The starting design was a 117-residue nanobody (VHH) modelled against a CRISPR-associated protein from Bacteroidota, of which the sequence shown may be a single domain.

Target sequence: MLLNLSNHPSANWSAEQTNAACNRWGGVEDLPFPQIPPTWTTDEVELLAEQYVVKIRQLNPLAVHLMGELTFCFSLVAKLQQIGISCVASTTQRNTIDNPDGTKIASFRFVLFRHFAELYPR

Starting binder sequence: QWQLVESGGGLVQAGGSLRLSCTASGFTVSTAYMGWYRQTAGNEREWVAFINRGGSTKYADSVKGRFTISRDNAKNTVYLQMNSLKPEDTAVYYCAAQIRYSTHMSWGQGTPVTVSS

Modelled complex:
């Protein structure tokens, strides 16, 4: 299964995104993205990432979908890749719709899951 | 060692029903992520349904309201109840598992289903 570590619950995903995840990884389970206080140091972020590695190993996913605060995501990707767990993010196409009253709205459509670059090749 | 054995496939008329079975050996189905996939000639396998370790289920949009995945732990078996079948449901149906501590999906041999119009 794909472990969704983001603030977008998989129940709210489009059919395209759900089918893409299930076709590749056999299912989706949610793990809410942690709150990363803006006052935290690098060491505090690193400690939380270590705690999440333990949680993620217990869930035994085939891959982890990561979308959120950049410093935590980078730390966690590095740690998960060291233990052979794949990490992906979702990509979207932004479309702008012009309303007749002159207002603009944006919509986002899922395109694909993209692997994070390997930090530890070979 | 483990095995997944599908059964219950066959020929059925459109609007009919069929129940597929997947019996596991070498592991307990309640400890695995279990699912059903289907494949037509010349296409990739597509996901149909899954049941997680806690018993929560999900379905592809094309089968919602018509298909039901269920689990019988006493028989170590996962079922796919297929109702209101359409010719588009014609495929080889595969049982799949992510067994605990596995880094990959494990697959059965498949059971063919043909829905005639």
């Amino acid at each position: 299964m794909l472990l969704n570590l983001s603030n977008h619950p998989s129940a709210n995903w489009s059919a395209e995104q759900t089918n893409a995840a299930c076709n590749r990884w056999g299912g989706v389970e949610d793990l809410p993205f942690p709150q990363i206080p803006p006052t935290w140091t690098t060491d505090e972020v690193e400690l939380l990432a270590e705690q999440y590695v333990v949680k993620i190993r217990q869930l035994n996913p085939l891959a982890v979908h990561l979308m959120g605060e950049l410093t935590f995501c980078f730390s966690l990707v590095a740690k998960l890749q060291q233990i052979g767990i794949s990490c992906v993010a979702s990509t979207t196409q932004r479309n702008t719709i012009d309303n007749p009253d002159g207002t603009k709205i944006a919509s986002f459509r899922f395109v694909l899951f993209r692997h994070f670059a390997e930090l530890y090749p070979r | 060692q483990w095995q997944l054995v599908e059964s219950g496939g066959g020929l059925v008329q459109a609007g009919g029903s069929l129940r597929l079975s997947c019996t596991a050996s070498g592991f307990t189905v309640s400890t695995a992520y279990m699912g059903w996939y289907r494949q037509t000639a010349g296409n990739e396998r597509e996901w149909v349904a899954f049941i997680n370790r806690g018993g929560s289920t999900k379905y592809a949009d094309s089968v919602k309201g018509r298909f039901t995945i269920s689990r019988d732990n006493a028989k170590n078996t996962v079922y796919l109840q297929m109702n209101s079948l359409k010719p588009e449901d014609t495929a080889v149906y595969y049982c799949a598992a992510q067994i605990r501590y596995s880094t990959h999906m494990s697959w059965g041999q498949g059971t063919p289903v043909t829905v005639s119009s």

All structures and changes in binding were computed predictions, not laboratory measurements. Residues are numbered sequentially along each chain, not by an antibody convention.

The binder used its framework as well as all three complementarity-determining regions (CDRs). Framework W47 lay against target helix residues T18, N19, C22 and N23, with a hydrogen bond from its backbone to the last of these, while framework Y37 bonded to the backbone of target C22. In CDR1, Y33 rested on target M1 and E29. In CDR2, F50 covered target C22 and G27, N52 bonded to target E29, and R53 reached the backbone of target L59. CDR3 placed Q98 against target M1, N60 and L62, and M105 against target G26 and L62.

## Mutant 1: Q98N

Binder Q98, which hydrogen-bonded to the backbone of target M1 and N60 and leaned on target L62, was shortened to asparagine. Predicted binding after Q98N was reduced, and the starting sequence remained the working design. The mutant could not be placed reliably on the target. An amide one methylene shorter may have fallen short of its backbone partners.

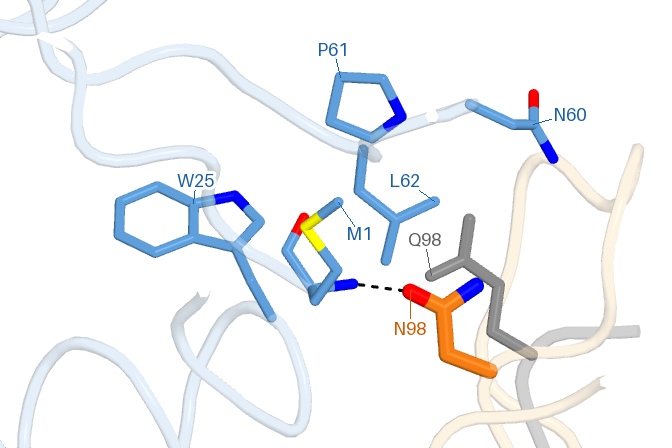
Q98N beside target M1, W25, N60, P61 and L62, with the old side chain in gray, the new one in orange and target residues in blue. Throughout, dashed lines are the polar contacts of just the one model drawn; a bond that most other predictions lack is treated as absent in the text.

## Mutant 2: R53M

Methionine replaced binder R53, the hydrogen-bond partner of the target L59 backbone. In the R53M mutant, the modelled association was weaker than in the working design, so arginine stayed. No dependable arrangement of the complex emerged. Methionine is long and flexible but has no side-chain donor, which probably mattered here.

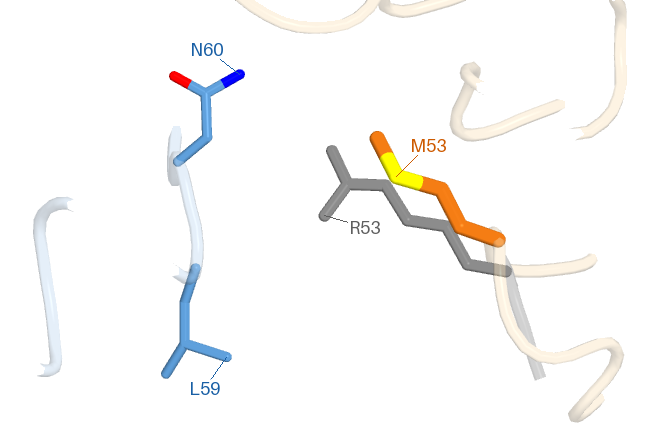
R53M with target L59 and N60.

## Mutant 3: M105L

Binder M105, lying against target G26 and L62, was changed to leucine. According to the prediction, M105L made the binder better at holding the target, and it entered the working design. Leucine touched the same two residues, so the contacts alone did not explain the gain. Its branched, less flexible side chain may have settled on this nonpolar patch at a lower entropic cost.

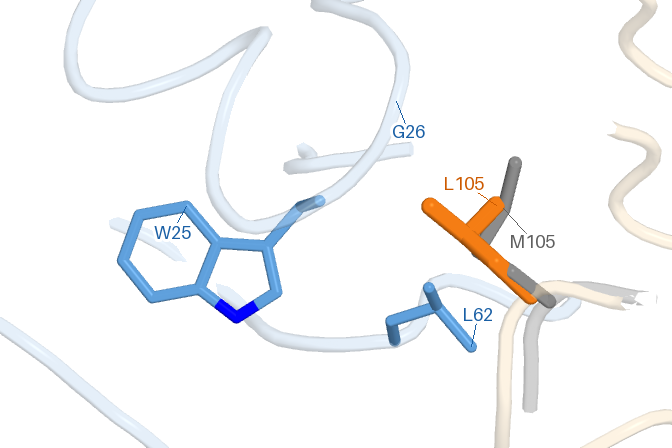
M105L with target W25, G26 and L62.

## Mutant 4: Y33A

Binder Y33, whose ring rested on target M1 and E29, was cut back to alanine. Computed binding after Y33A fell sharply, and the replacement was discarded. The binder's position became uncertain. A methyl group presumably left bare much of the surface that the ring had covered.

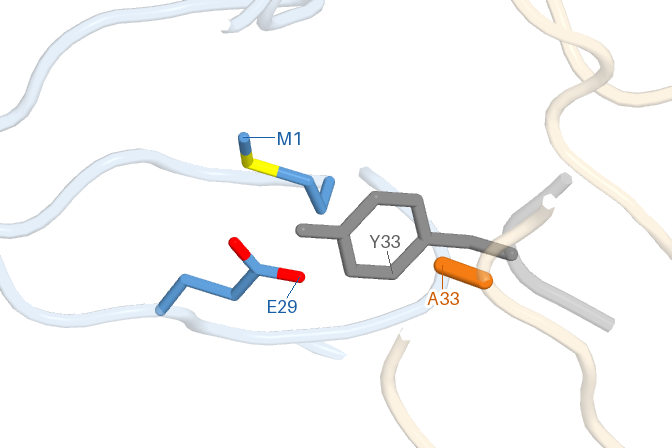
Y33A with target M1 and E29.

## Mutant 5: Y33R

Arginine next took the place of binder Y33 over target M1 and E29. The Y33R mutant was predicted to bind more weakly than the working design, which kept its tyrosine. Yet arginine preserved the contact with target M1, formed a salt bridge with target E29 and bonded to the backbone of target L59 and N60. Binder Y37 also gained a hydrogen bond to the target G26 backbone. These polar links may not have repaid the loss of a rigid ring and the cost of stripping water from a charge.

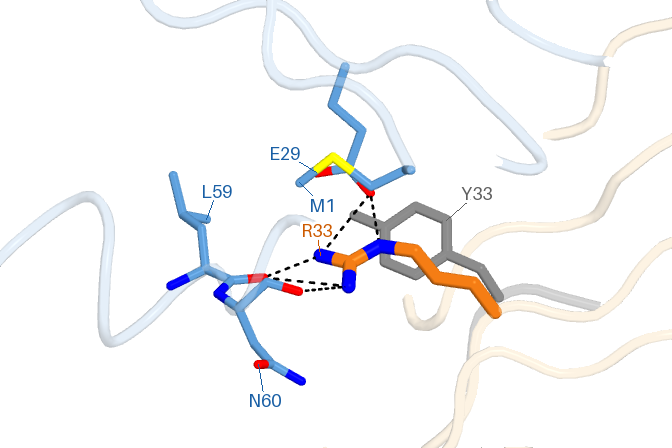
Y33R with target M1, E29, L59 and N60.

## Mutant 6: Y33D

The same binder tyrosine, the neighbour of target M1 and E29, was changed to aspartate. In the prediction, Y33D left the binder far worse at holding the target, and it was set aside. No trustworthy placement was obtained. A short acid probably gave up the ring's packing while also repelling target E29.

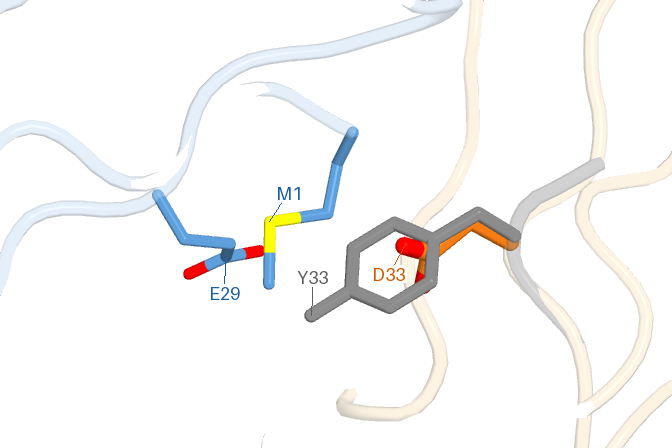
Y33D, overlaid on the working design's pose, with target M1 and E29.

## Mutant 7: Q98I

Isoleucine replaced binder Q98, which bridged the backbone of target M1 and N60 beside target L62. Expected binding after Q98I was greatly reduced, and glutamine was retained. The complex was too uncertain for contacts to be assigned. Isoleucine cannot make side-chain hydrogen bonds, and nonpolar packing was apparently no substitute for them.

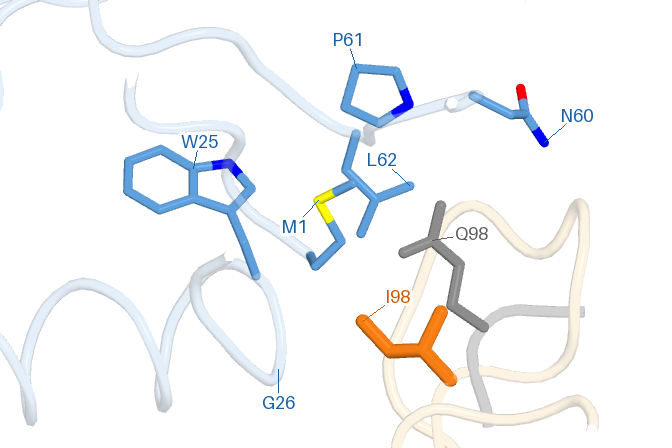
Q98I with target M1, W25, G26, N60, P61 and L62.

## Mutant 8: Y101S

Y101 in the binder's CDR3, which only grazed target N60, became serine. In the Y101S mutant, the predicted hold on the target was weaker than in the working design, and the replacement was dropped. Serine grazed the same residue, leaving the loss unexplained by the contacts.

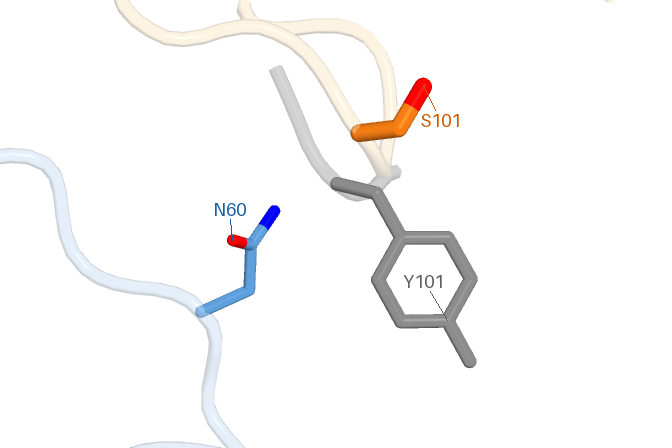
Y101S with target N60.

## Mutant 9: S102G

Binder S102, in marginal contact with target N60 and L62, was replaced by glycine. By the prediction, S102G made the binder neither better nor worse at holding the target, and it was not adopted. The contacts stayed marginal, suggesting that the serine hydroxyl contributed little.

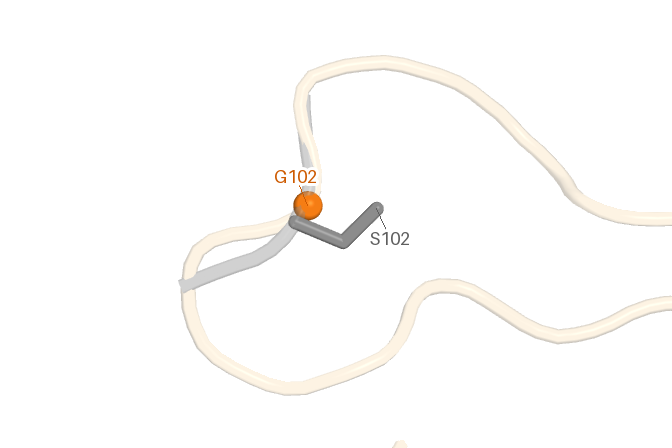
S102G, with no target residue near enough to be drawn.

## Mutant 10: Y101G

Glycine replaced binder Y101, removing the side chain from a residue that brushed target N60. Modelled binding after Y101G improved, and the replacement joined M105L in the working design. The backbone of binder G101 now formed a hydrogen bond with target N60. Since serine had fared worse than tyrosine, shedding bulk was an unlikely explanation by itself. Glycine may instead have allowed a backbone conformation that brought the loop to the target.

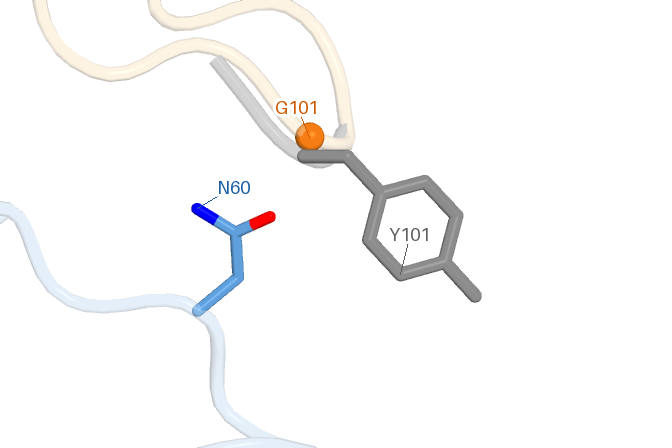
Y101G with target N60.

## Mutant 11: Q98N

Asparagine was tried again at binder Q98, which still held the backbone of target M1 and N60 and touched target L62. This mutant's computed association was far weaker than that of the working design, so glutamine remained. Once more the binder had no well-defined placement. The altered CDR3 apparently could not compensate for the shorter reach.

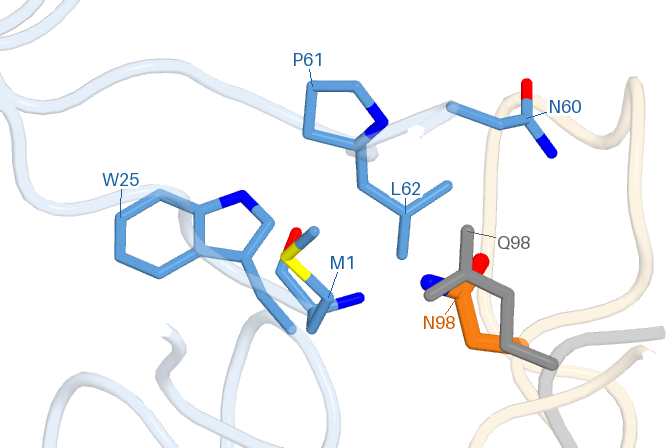
Q98N with target M1, W25, N60, P61 and L62.

## Mutant 12: Q98K

Binder Q98, set among target M1, N60 and L62, was changed to lysine. According to the prediction, Q98K made the binder much worse at holding the target, and it was rejected. Its contacts could not be established. Lysine has ample length, but it carries a charge and only donates hydrogen bonds, whereas this site seemed to suit a neutral amide that can also accept them.

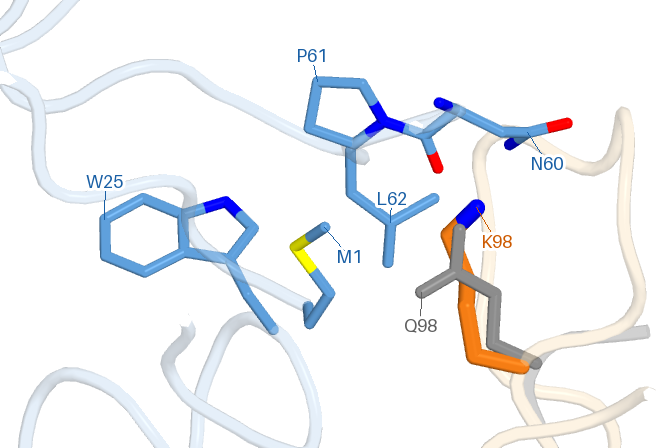
Q98K, overlaid on the working design's pose, with target M1, W25, N60, P61 and L62.

## Mutant 13: H104L

H104 in the binder's CDR3, which lightly touched target L62, became leucine. Predicted binding after H104L declined, and histidine was kept. Leucine made equally faint contact with target L62, so the added hydrophobicity brought no new packing. The contacts did not reveal the cause of the decline.

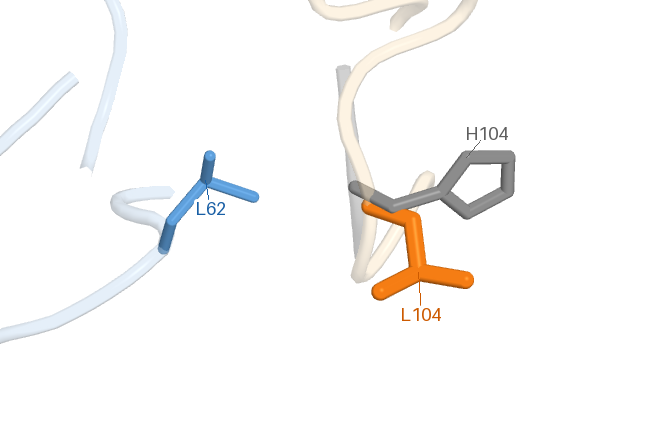
H104L with target L62.

## Mutant 14: R100P

Proline replaced binder R100, a CDR3 residue at the fringe of target N60. In the R100P mutant, modelled binding was about as strong as in the working design, which was left unchanged. Proline kept the glancing contact, although the backbone hydrogen bond from binder G101 to target N60 disappeared. That bond was therefore perhaps not the whole reason for glycine's advantage.

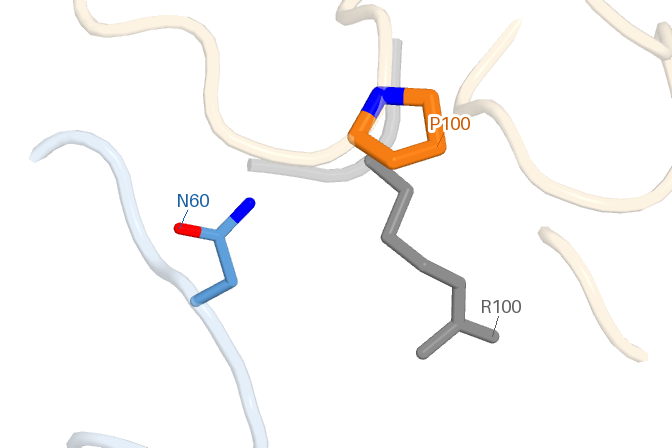
R100P with target N60.

## Mutant 15: N52H

Binder N52, hydrogen-bonded to target E29, was changed to histidine. N52H was predicted to make the binder worse at holding the target and was not carried forward. Histidine lay against target E29 without bonding to it. Binder Y33 also lost its packing on that glutamate, and binder G101 its bond to target N60, suggesting that the larger ring disturbed the fit beyond its own site.

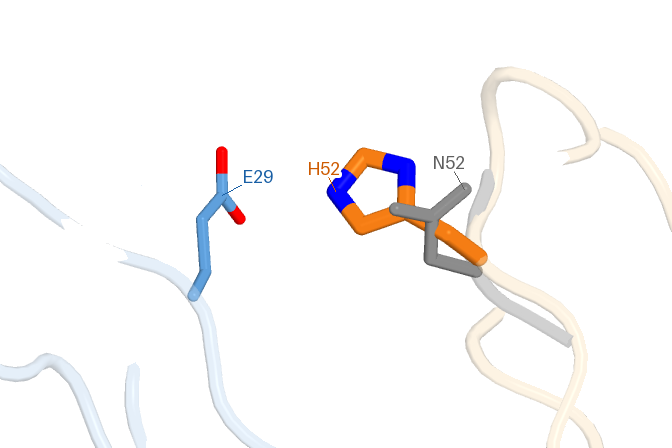
N52H with target E29.

## Mutant 16: S102F

Phenylalanine replaced binder S102, whose backbone at this stage bonded to target N60. Computed binding after S102F was essentially unchanged, and serine stayed. The new residue lacked that bond and merely skimmed target N60 and L62. With both glycine and phenylalanine tolerated, this side chain probably lay outside the tightly fitted interface.

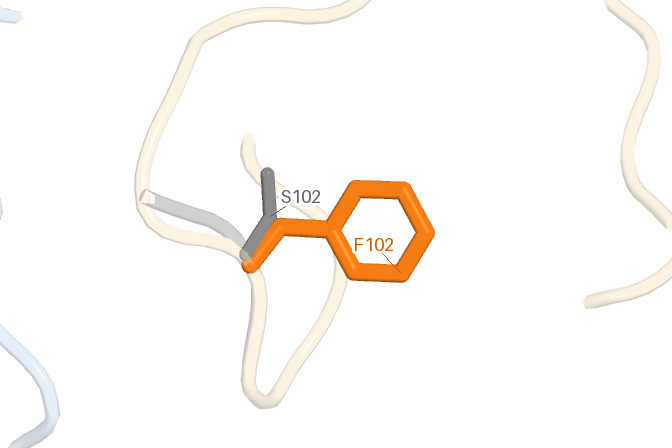
S102F, with no target residue close enough to be shown.

## Mutant 17: Y33R

Arginine was revisited at binder Y33, which now hydrogen-bonded to target E29 as well as resting on it and on target M1. The mutant's predicted grip was weaker than that of the working design, and tyrosine was retained. Arginine again touched target M1, paired with the charge of target E29 and bonded to the backbone of target L59 and N60, while binder R53 gained a bond to target N60. In both backgrounds, aromatic packing seemed to be worth more than the added polar contacts.

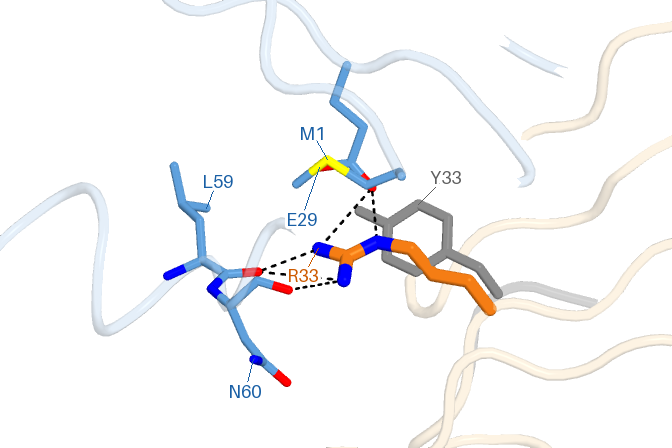
Y33R with target M1, E29, L59 and N60.

## Mutant 18: F50Y

Binder F50, which covered target C22 and G27, became tyrosine. According to the prediction, F50Y made the binder better at holding the target, and it was added to the working design. The ring kept both contacts, and the residue gained a hydrogen bond to the backbone of target V28. The hydroxyl probably found a free backbone partner on this strand without sacrificing any packing.

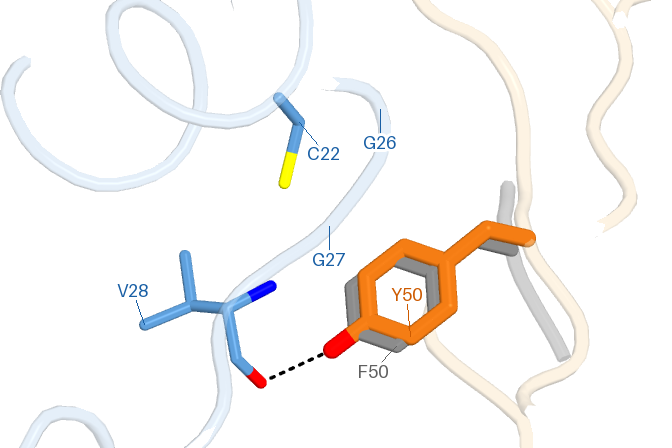
F50Y with target C22, G26, G27 and V28.

## Mutant 19: R100S

Binder R100, still scarcely in contact with target N60, was replaced by serine. Expected binding after R100S was about the same, and the working design kept arginine. Serine made a similarly slight contact. Together with the proline result, this implied that neither length nor charge mattered much here.

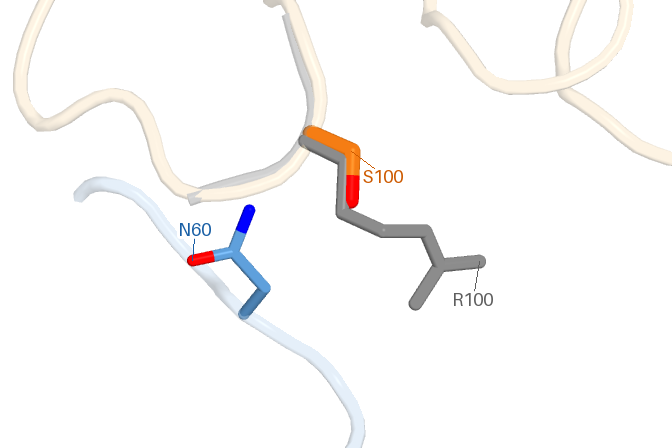
R100S with target N60.

## The final design and the target's preferences

The best design combined F50Y, Y101G and M105L.

Final binder sequence: QWQLVESGGGLVQAGGSLRLSCTASGFTVSTAYMGWYRQTAGNEREWVAYINRGGSTKYADSVKGRFTISRDNAKNTVYLQMNSLKPEDTAVYYCAAQIRGSTHLSWGQGTPVTVSS

Its predicted binding was far better than that of the starting design, although the interface was modelled with only moderate confidence. In this complex, binder L105 also reached target W25, binder K58 lay against target T18, and binder Y37 touched target N23.

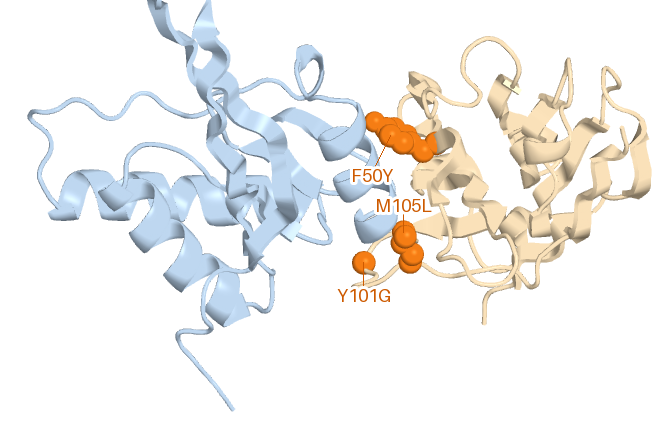
The whole final complex, with the target in pale blue, the binder in pale orange and the side chains that differ from the start as orange spheres.

The predictions favored, above all, glutamine at binder position 98, bridging the backbone of target M1 and N60, and tyrosine at position 33, covering target M1 and E29. Shorter, nonpolar or charged alternatives to the glutamine were disfavored, as were small or charged alternatives to the tyrosine, even when they added polar contacts. In CDR2, they favored a compact amide at 52 for target E29, arginine at 53 for the target L59 backbone, and a hydroxyl-bearing ring at 50 for the target V28 backbone. Framework Y37 and W47 engaged the target helix but were never varied, so their importance remained untested.

In CDR3, the predictions preferred leucine to methionine at 105, against target W25, G26 and L62, and glycine to tyrosine or serine at 101. Binder positions 100 and 102 tolerated very different residues without benefit, whereas leucine at 104 was a change to avoid. Overall, the modelled target favored a binder that kept its aromatic packing and met exposed backbone with hydrogen-bonding groups of suitable reach.